A phenylalanine sits on a beta strand of the streptococcal HicB family antitoxin, the antitoxin half of a type II toxin-antitoxin system. Its aromatic ring is a natural landmark in a site that mixes greasy side chains with charged ones. Here an 85-residue minibinder was mutated against this target, with each round built on the best design so far, called the parent. Every structure and binding effect below was computed, and none was measured.

Target sequence: MKKHYPAIISYDNEDKRYYADFPDFKGSVFTDGETYEEILTRAESVLKLMVLEYLETGRELPEPEFSNKAQDGETVVSVGVWLTPLQDKAAQQIVRKNTSLPRWLATEAADAGYNFSEVLRFALLEKLGYSLQEGQYHKAEPAKVNK

Starting binder: NERKELIKEFRTGIRSPRFIEILQEKFKDVFKKHKDPKSAVKEFIDRFMKEFGFDKIEDPEIKKVVKRALKSFAKFIARRRLKKQ

Modelled complex:
């Protein structure tokens, strides 16, 4: 799936540079460049990075609003980002979590040859309502999470 | 590299929604005072650099990167013209 966000691009004659920002991200996604081609490339790159950060942290992406009008000297450009590759990348990120186990349990599990990270991952996926289909995890229905 | 890490930390900080809200409120007088957006942007950058101690940076490359990021942010604010009363 591809999602589009408006970018506001302007050229500064004093700096001899283009500036771009994405209004839907409330000023947190912006860049600059020497040429129009460069600013388009950089705008795509910074949008991609911010979308990835949203996906990695589980935040809901803002809905794009194209009703913003360009002021004098500004151009509104639609910038696309492919969600599926970024969702795959965010899902593959491994996060380390410190946990504590009773010594007897940790010893018995290790002696039995269990991989602690794998066991924890499967248990969490099951609690969240995921099932494994053809080597990929699928959520049949949204599970209610207590807490 | 310390320079590269410092620039990364600055860019991360200025993109924080909470920090952006603080800046919008703290400097809204600058953007109301000037009818010319270029004048508002210049004053914002000058005051930000002084208030947060960036005017004392001797490394010209770090100072240039900081000013460029501030200009991008300031143009966003000037375009929106603070609608908060």

The starting binder had no reliable predicted position on the target. All mutations are in the binder.

## Round 1: I14L, P60E, K67Q

With I14L in a loop and P60E and K67Q in helix 4, the predicted complex appeared about as stable as the parent's. Neither design settled into a trustworthy pose, so there were no contacts to compare. The starting sequence remained the parent.

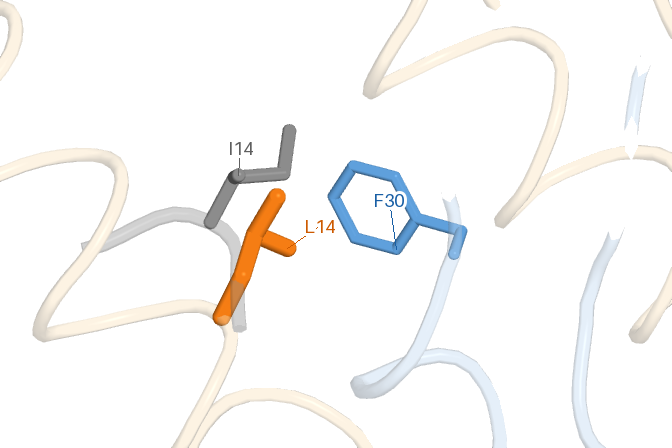
I14L near target F30, with the old side chain in gray, the new one in orange and the target in blue. Here and below, any dashes link polar atoms that lie close in one sampled model; some don't hold up in repeat predictions, and the text doesn't count them.

## Round 2: A69G, S72A, R80A

Under A69G, S72A and R80A, all in helix 4, predicted affinity moved upward, and this became the parent. A credible pose emerged. Binder A72 packed against target Y19 and F30, G69 grazed F30, and A80 made no lasting contact. Trading serine's hydroxyl for a small nonpolar side chain plausibly suited those aromatic rings, though the credit cannot be divided among the mutations.

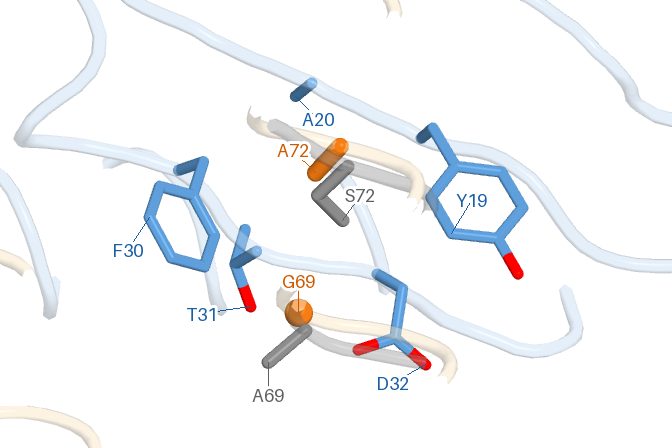
S72A and A69G beside target Y19, F30 and D32.

## Round 3: R68E, A72V, L82F

For R68E, A72V and L82F, the computed call was worse. The pose became uncertain, and the parent stayed. Binder R68 had lain against target R17 and D32, while L82 only brushed target Q71. Glutamate might have relieved the like-charge pairing with R17, but it would also have faced the acidic D32. Valine meanwhile added a branch where A72 met the target's rings.

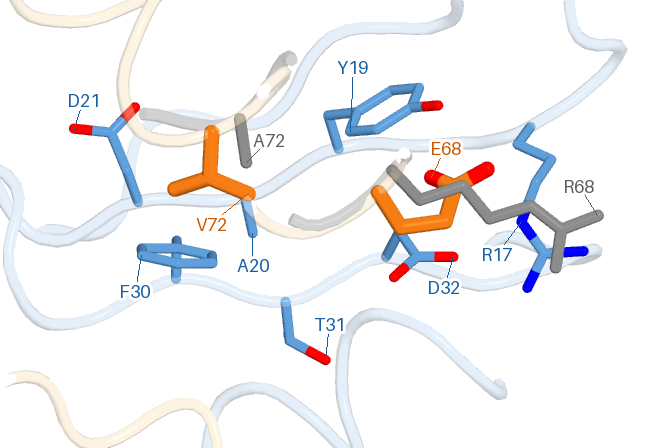
A72V and R68E laid onto the parent's pose, near target R17, Y19, F30 and D32.

## Round 4: A72V, F73T, R79L

The A72V, F73T and R79L variant showed poorer predicted binding and was dropped. It had no dependable pose. In the parent, binder F73 rested on target G27, and R79 packed against target I8 and Q71 while forming salt bridges with D21 and E74. Leucine could offer packing but no charge for those acids, a likely cost, though A72V had now appeared in both setbacks.

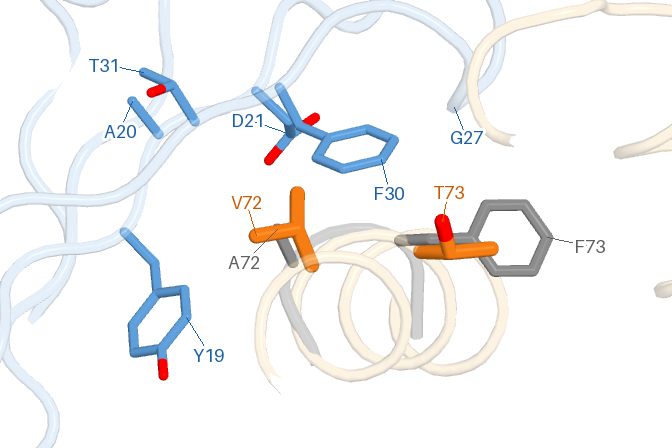
A72V and F73T laid onto the parent's pose, near target Y19, G27 and F30.

## Round 5: K75E, F76Y

Carrying K75E and F76Y, the modelled complex appeared less stable than the parent's, which was kept. The binder lost its defined placement. Its K75 had paired with target D12 and leaned on Y19, while F76 lay across target D21, P23, K26 and G27. Tyrosine added only a hydroxyl, whereas glutamate put a negative charge near D12, making repulsion the more natural suspect.

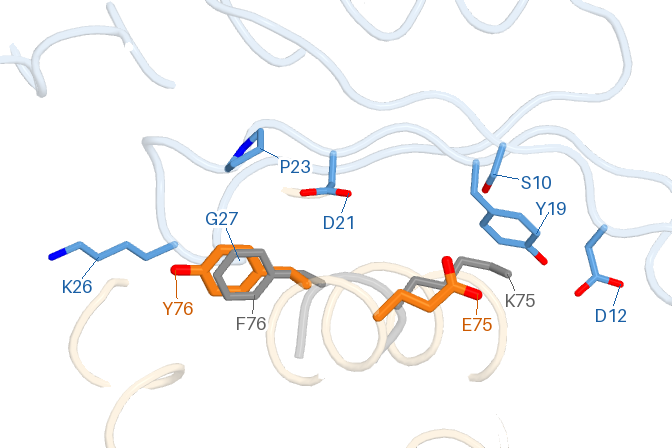
F76Y and K75E with target D12, Y19, D21 and K26.

## Round 6: I14L, R79F

Under I14L and R79F, expected affinity fell, so the parent stood. No clear pose survived. Leucine reshaped the loop side chain that had touched target F30. Phenylalanine, like leucine before it at binder position 79, could not replace arginine's salt bridges with target D21 and E74, again suggesting that hydrophobic bulk was a poor substitute for charge.

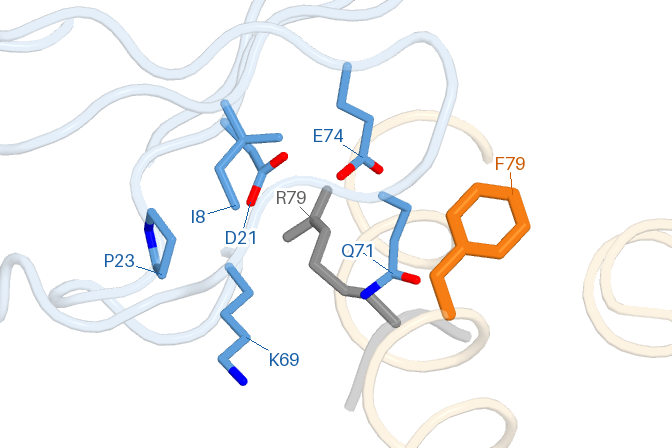
R79F among target I8, D21, Q71 and E74.

## Round 7: R15Q, K71T, F76L, L82T

R15Q, K71T, F76L and L82T together drew a prediction of worse binding and were discarded. The pose was again unresolved. Binder R15 had packed on target S28 and M50 and paired with E53. Binder K71 had paired with target D12 and D15 and rested on Y19. Both charges vanished along with the ring at position 76, leaving several plausible causes.

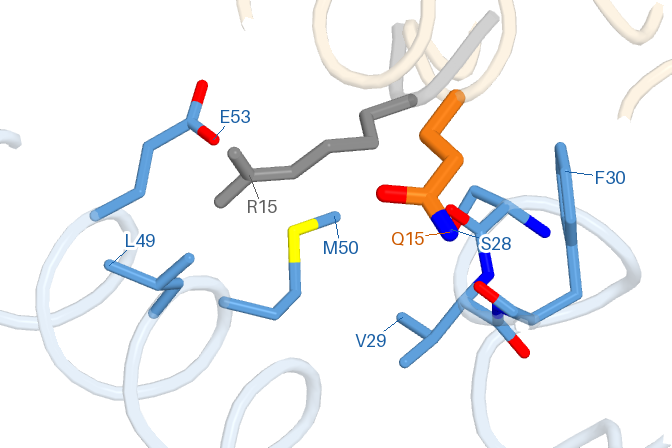
R15Q laid onto the parent's pose, near target S28, M50 and E53.

## Round 8: K71R, F73L, K75R

The K71R, F73L and K75R variant was predicted to bind more poorly, and the parent remained. The pose dissolved even though both positive charges facing target D12 were preserved. Arginine's broad tip may have fitted less well than lysine's, or leucine may have sat badly against target G27. The contacts did not settle the question.

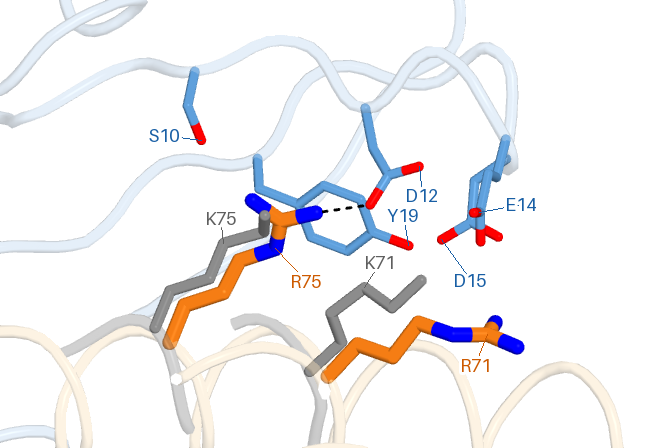
K71R and K75R beside target D12, D15 and Y19.

## Round 9: Q24N, K71Q, F76L

With Q24N, K71Q and F76L, the computed complex appeared far less stable than the parent's and was rejected. It lacked a reliable pose. Binder Q24, in helix 2, had only skimmed target K26, so the other mutations seemed likelier causes. As in round 7, they removed both the charge facing target D12 and D15 and the ring covering the target's K26 and G27.

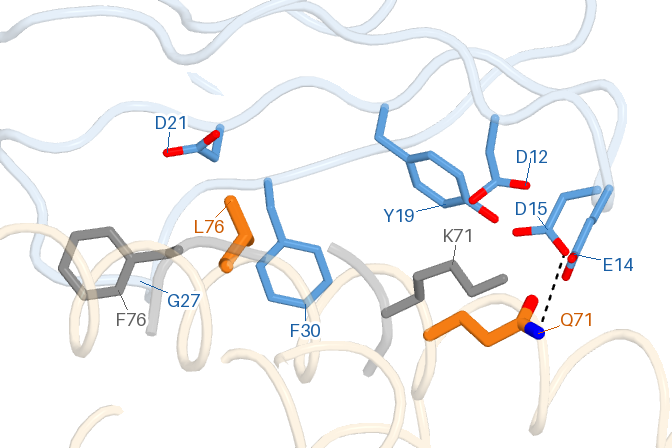
F76L and K71Q with target D12, D15, D21 and G27.

## Round 10: K75I, K83N

Under K75I and K83N, predicted affinity rose, giving a new parent. Binder I75 gave up the salt bridge with target D12 but still packed on Y19, so a positive charge was dispensable there. Near the end of helix 4, K83 had hardly reached target N68, whereas N83 hydrogen-bonded to target Q71 and the backbone of target K69. Either the nonpolar packing or the new bonds could have driven the gain.

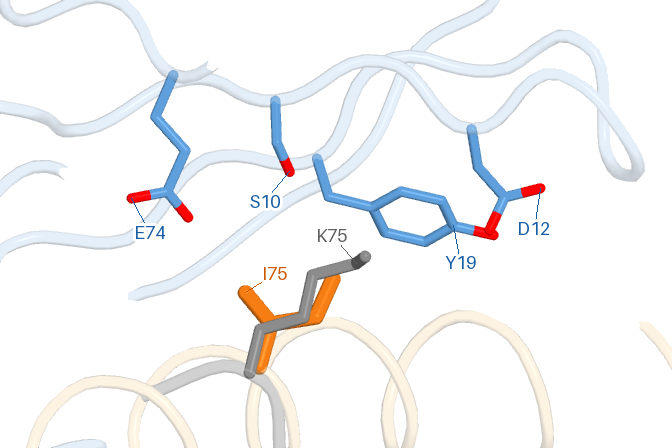
K75I beside target D12 and Y19.

## Round 11: F73Q, F76Y

For F73Q and F76Y, the computed verdict was better, and both were carried forward. Binder F73 had simply rested on target G27, but Q73 hydrogen-bonded to its backbone and packed on F30. Glycine leaves its backbone accessible, which suits a polar partner. Binder Y76 kept the contacts of phenylalanine, and R15 picked up packing on target S28. Tyrosine's acceptance here pointed further toward K75E as the trouble in round 5.

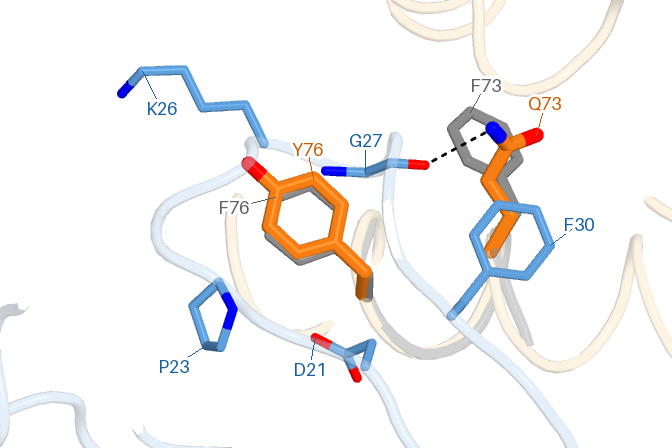
F76Y and F73Q with target D21, K26, G27 and F30.

## Round 12: F19M, I20V, R68H

The F19M, I20V and R68H variant showed better predicted binding and became the parent. Binder H68 still packed on target R17 and D32, but a hydrogen bond to R17 replaced the like-charge encounter, a plausible benefit of a mostly neutral side chain. In helix 2, position 19 stayed out of contact, and V20 kept target G27 while letting go of S28.

Nearby contacts shifted too. Binder F10 gained packing on target F30, G13 formed a backbone-to-backbone hydrogen bond with it, and I14 moved from F30 to target V46. Binder Q73 stopped packing on F30, as did R15 on S28.

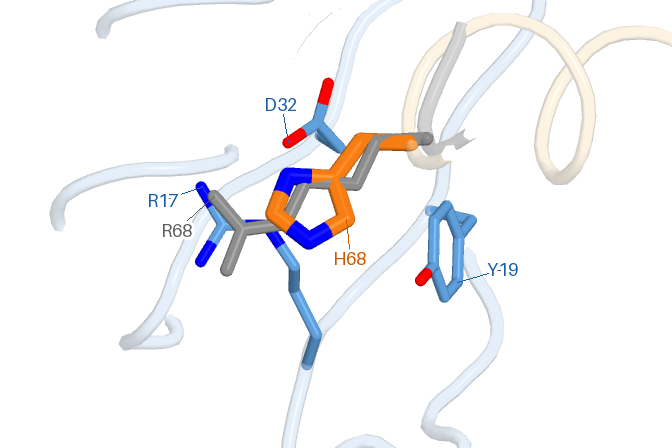
R68H with target R17, Y19 and D32.

## Round 13: L6M, Q24A, V41I, L82A

Carrying L6M, Q24A, V41I and L82A, the predicted complex appeared more stable than the parent's and replaced it. Positions 6, 24 and 41, in the first three helices, had no steady target contact before or after, and A82 touched target Q71 less than leucine had. Elsewhere, binder P17 gained packing on target S28 and binder K71 on D12, while R15 lost a hydrogen bond to S28. The mutated residues' own contacts did not explain the gain.

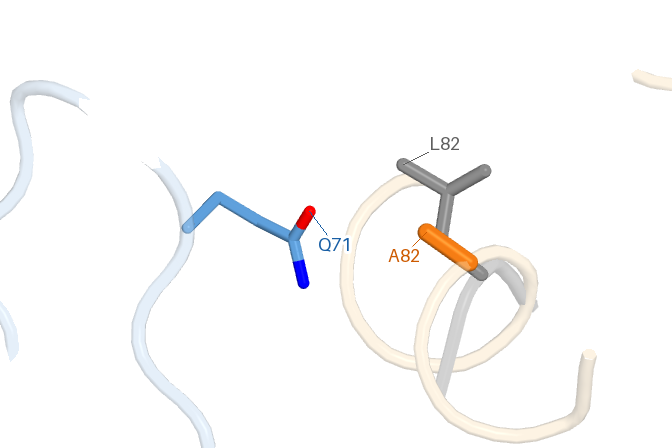
L82A next to target Q71.

## Round 14: T12E, K71Y

Under T12E and K71Y, modelled affinity dropped sharply, and the parent was retained. No convincing pose remained. Binder T12, in helix 1, had grazed target V46 and L49, so glutamate brought charge toward a greasy patch. Tyrosine could not reproduce lysine's salt bridges with target D12 and D15. Every replacement of binder K71 had now accompanied a decline, although none was tested alone.

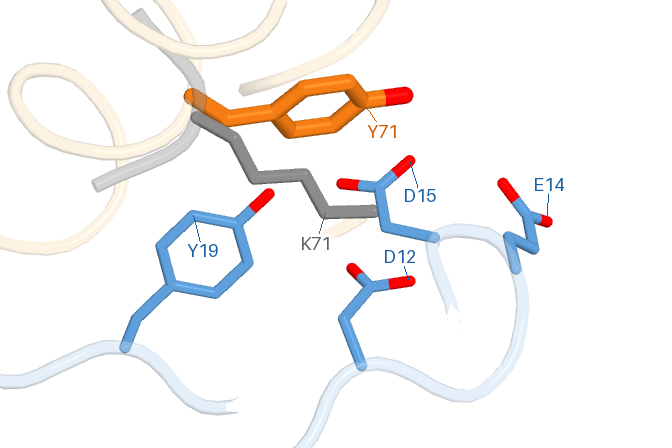
K71Y near target D12, D15 and Y19.

## Round 15: E9D, A72I

E9D and A72I were called worse by the prediction and were not kept. This time the pose held. Binder position 9 just brushed target F30 in either form, while I72 extended alanine's contact with F30 to target Y19, A20 and D21. Binder H68 gained packing on Y19, but K71 lost its packing on D12, and N83 on target K69. The larger side chain may have nudged helix 4 out of its best fit.

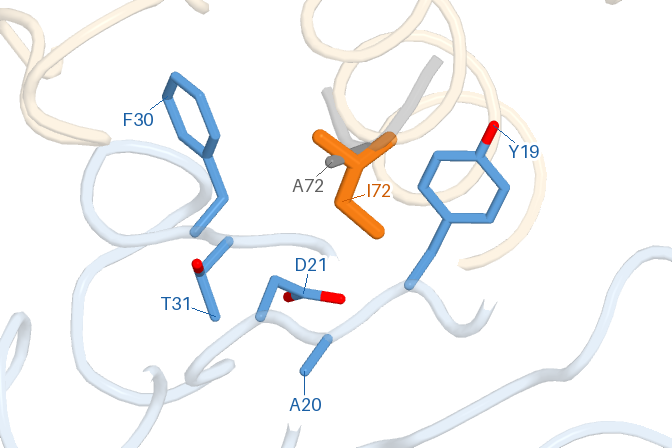
A72I against target Y19, A20, D21 and F30.

## Round 16: F10H, Y76F, R79G

The F10H, Y76F and R79G variant showed much poorer computed binding and was set aside. Its pose was uncertain. Histidine made the binder ring touching target F30 more polar, and position 76 returned to a residue that earlier parents had tolerated. Glycine erased R79's packing and its salt bridges to target D21 and E74, and it also tends to weaken helices, making it a strong suspect.

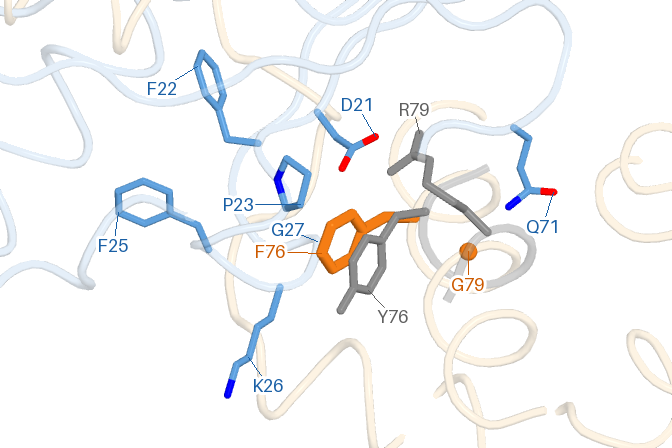
R79G and Y76F laid onto the parent's pose, near target D21, K26, G27 and Q71.

## Round 17: G13K, I14V, G69L, Q73S

With G13K, I14V, G69L and Q73S, the predicted complex appeared far less stable than the parent's, which stayed in place. A pose remained, but the loop came away. Binder K13 lost glycine's backbone bond to target F30, V14 lost isoleucine's packing on target V46, L49 and M50, and R15 lost its backbone bond to S28.

In helix 4, L69 and S73 packed on target F30, but the hydrogen bond to G27 disappeared, as did packing by binder H68 on D32 and K71 on D12. Extra contact with F30 apparently could not make up for the detached loop.

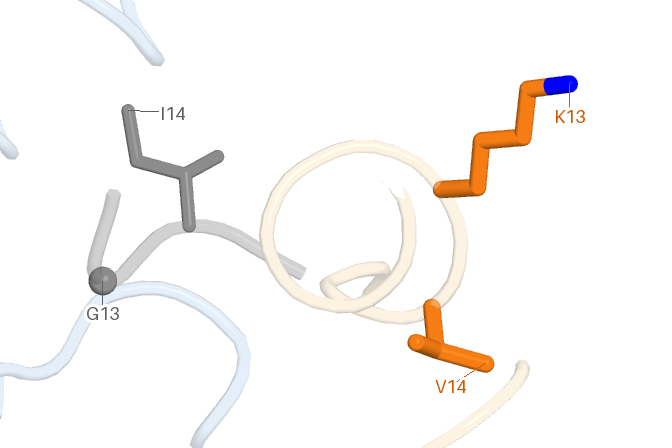
I14V and G13K, with the old binder laid onto the new pose and no target residue close enough to draw.

## What the target wants

The best design came from round 13 and combined the mutations of rounds 2, 10, 11, 12 and 13. It was predicted to bind far better than the start, with a confidently modelled interface.

Final binder: NERKEMIKEFRTGIRSPRMVEILAEKFKDVFKKHKDPKSAIKEFIDRFMKEFGFDKIEDPEIKKVVKHGLKAQAIYIARARANKQ

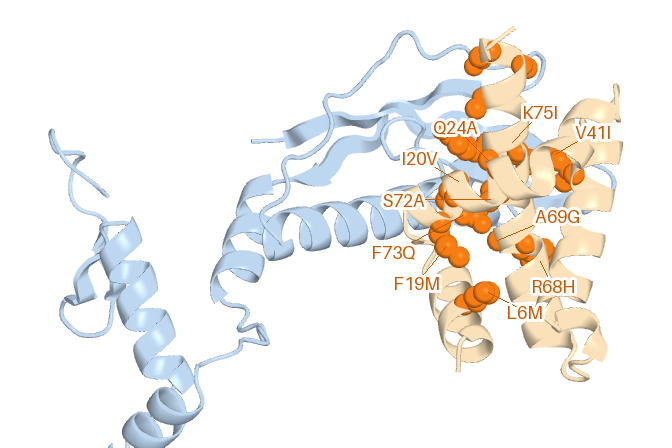
The final complex, with the target pale blue, the binder pale orange and side chains that differ from the start as orange spheres.

The predictions favor surrounding target F30 with the binder's aromatic F10, small A72 and a close-fitting loop. In that loop, G13 and R15 bond backbone to backbone with target F30 and S28, while hydrophobic I14 covers target V46, L49 and M50. Binder P17 and V20 add nonpolar packing on target S28 and G27.

Along helix 4, they favor lysine at 71 for target D12 and D15, and arginine at 79 for target D21 and E74. Between these charges, nonpolar I75 suits target Y19, and an aromatic residue at 76 covers target D21, K26 and G27. Hydrogen-bonding side chains complete the face: H68 for target R17, Q73 for the G27 backbone, and N83 for target K69 and Q71.

The predictions discourage replacing binder K71 or R79, enlarging A72, putting an acid at 75, or disturbing G13 and I14. Because mutations always came in groups, these preferences remain inferences about individual positions.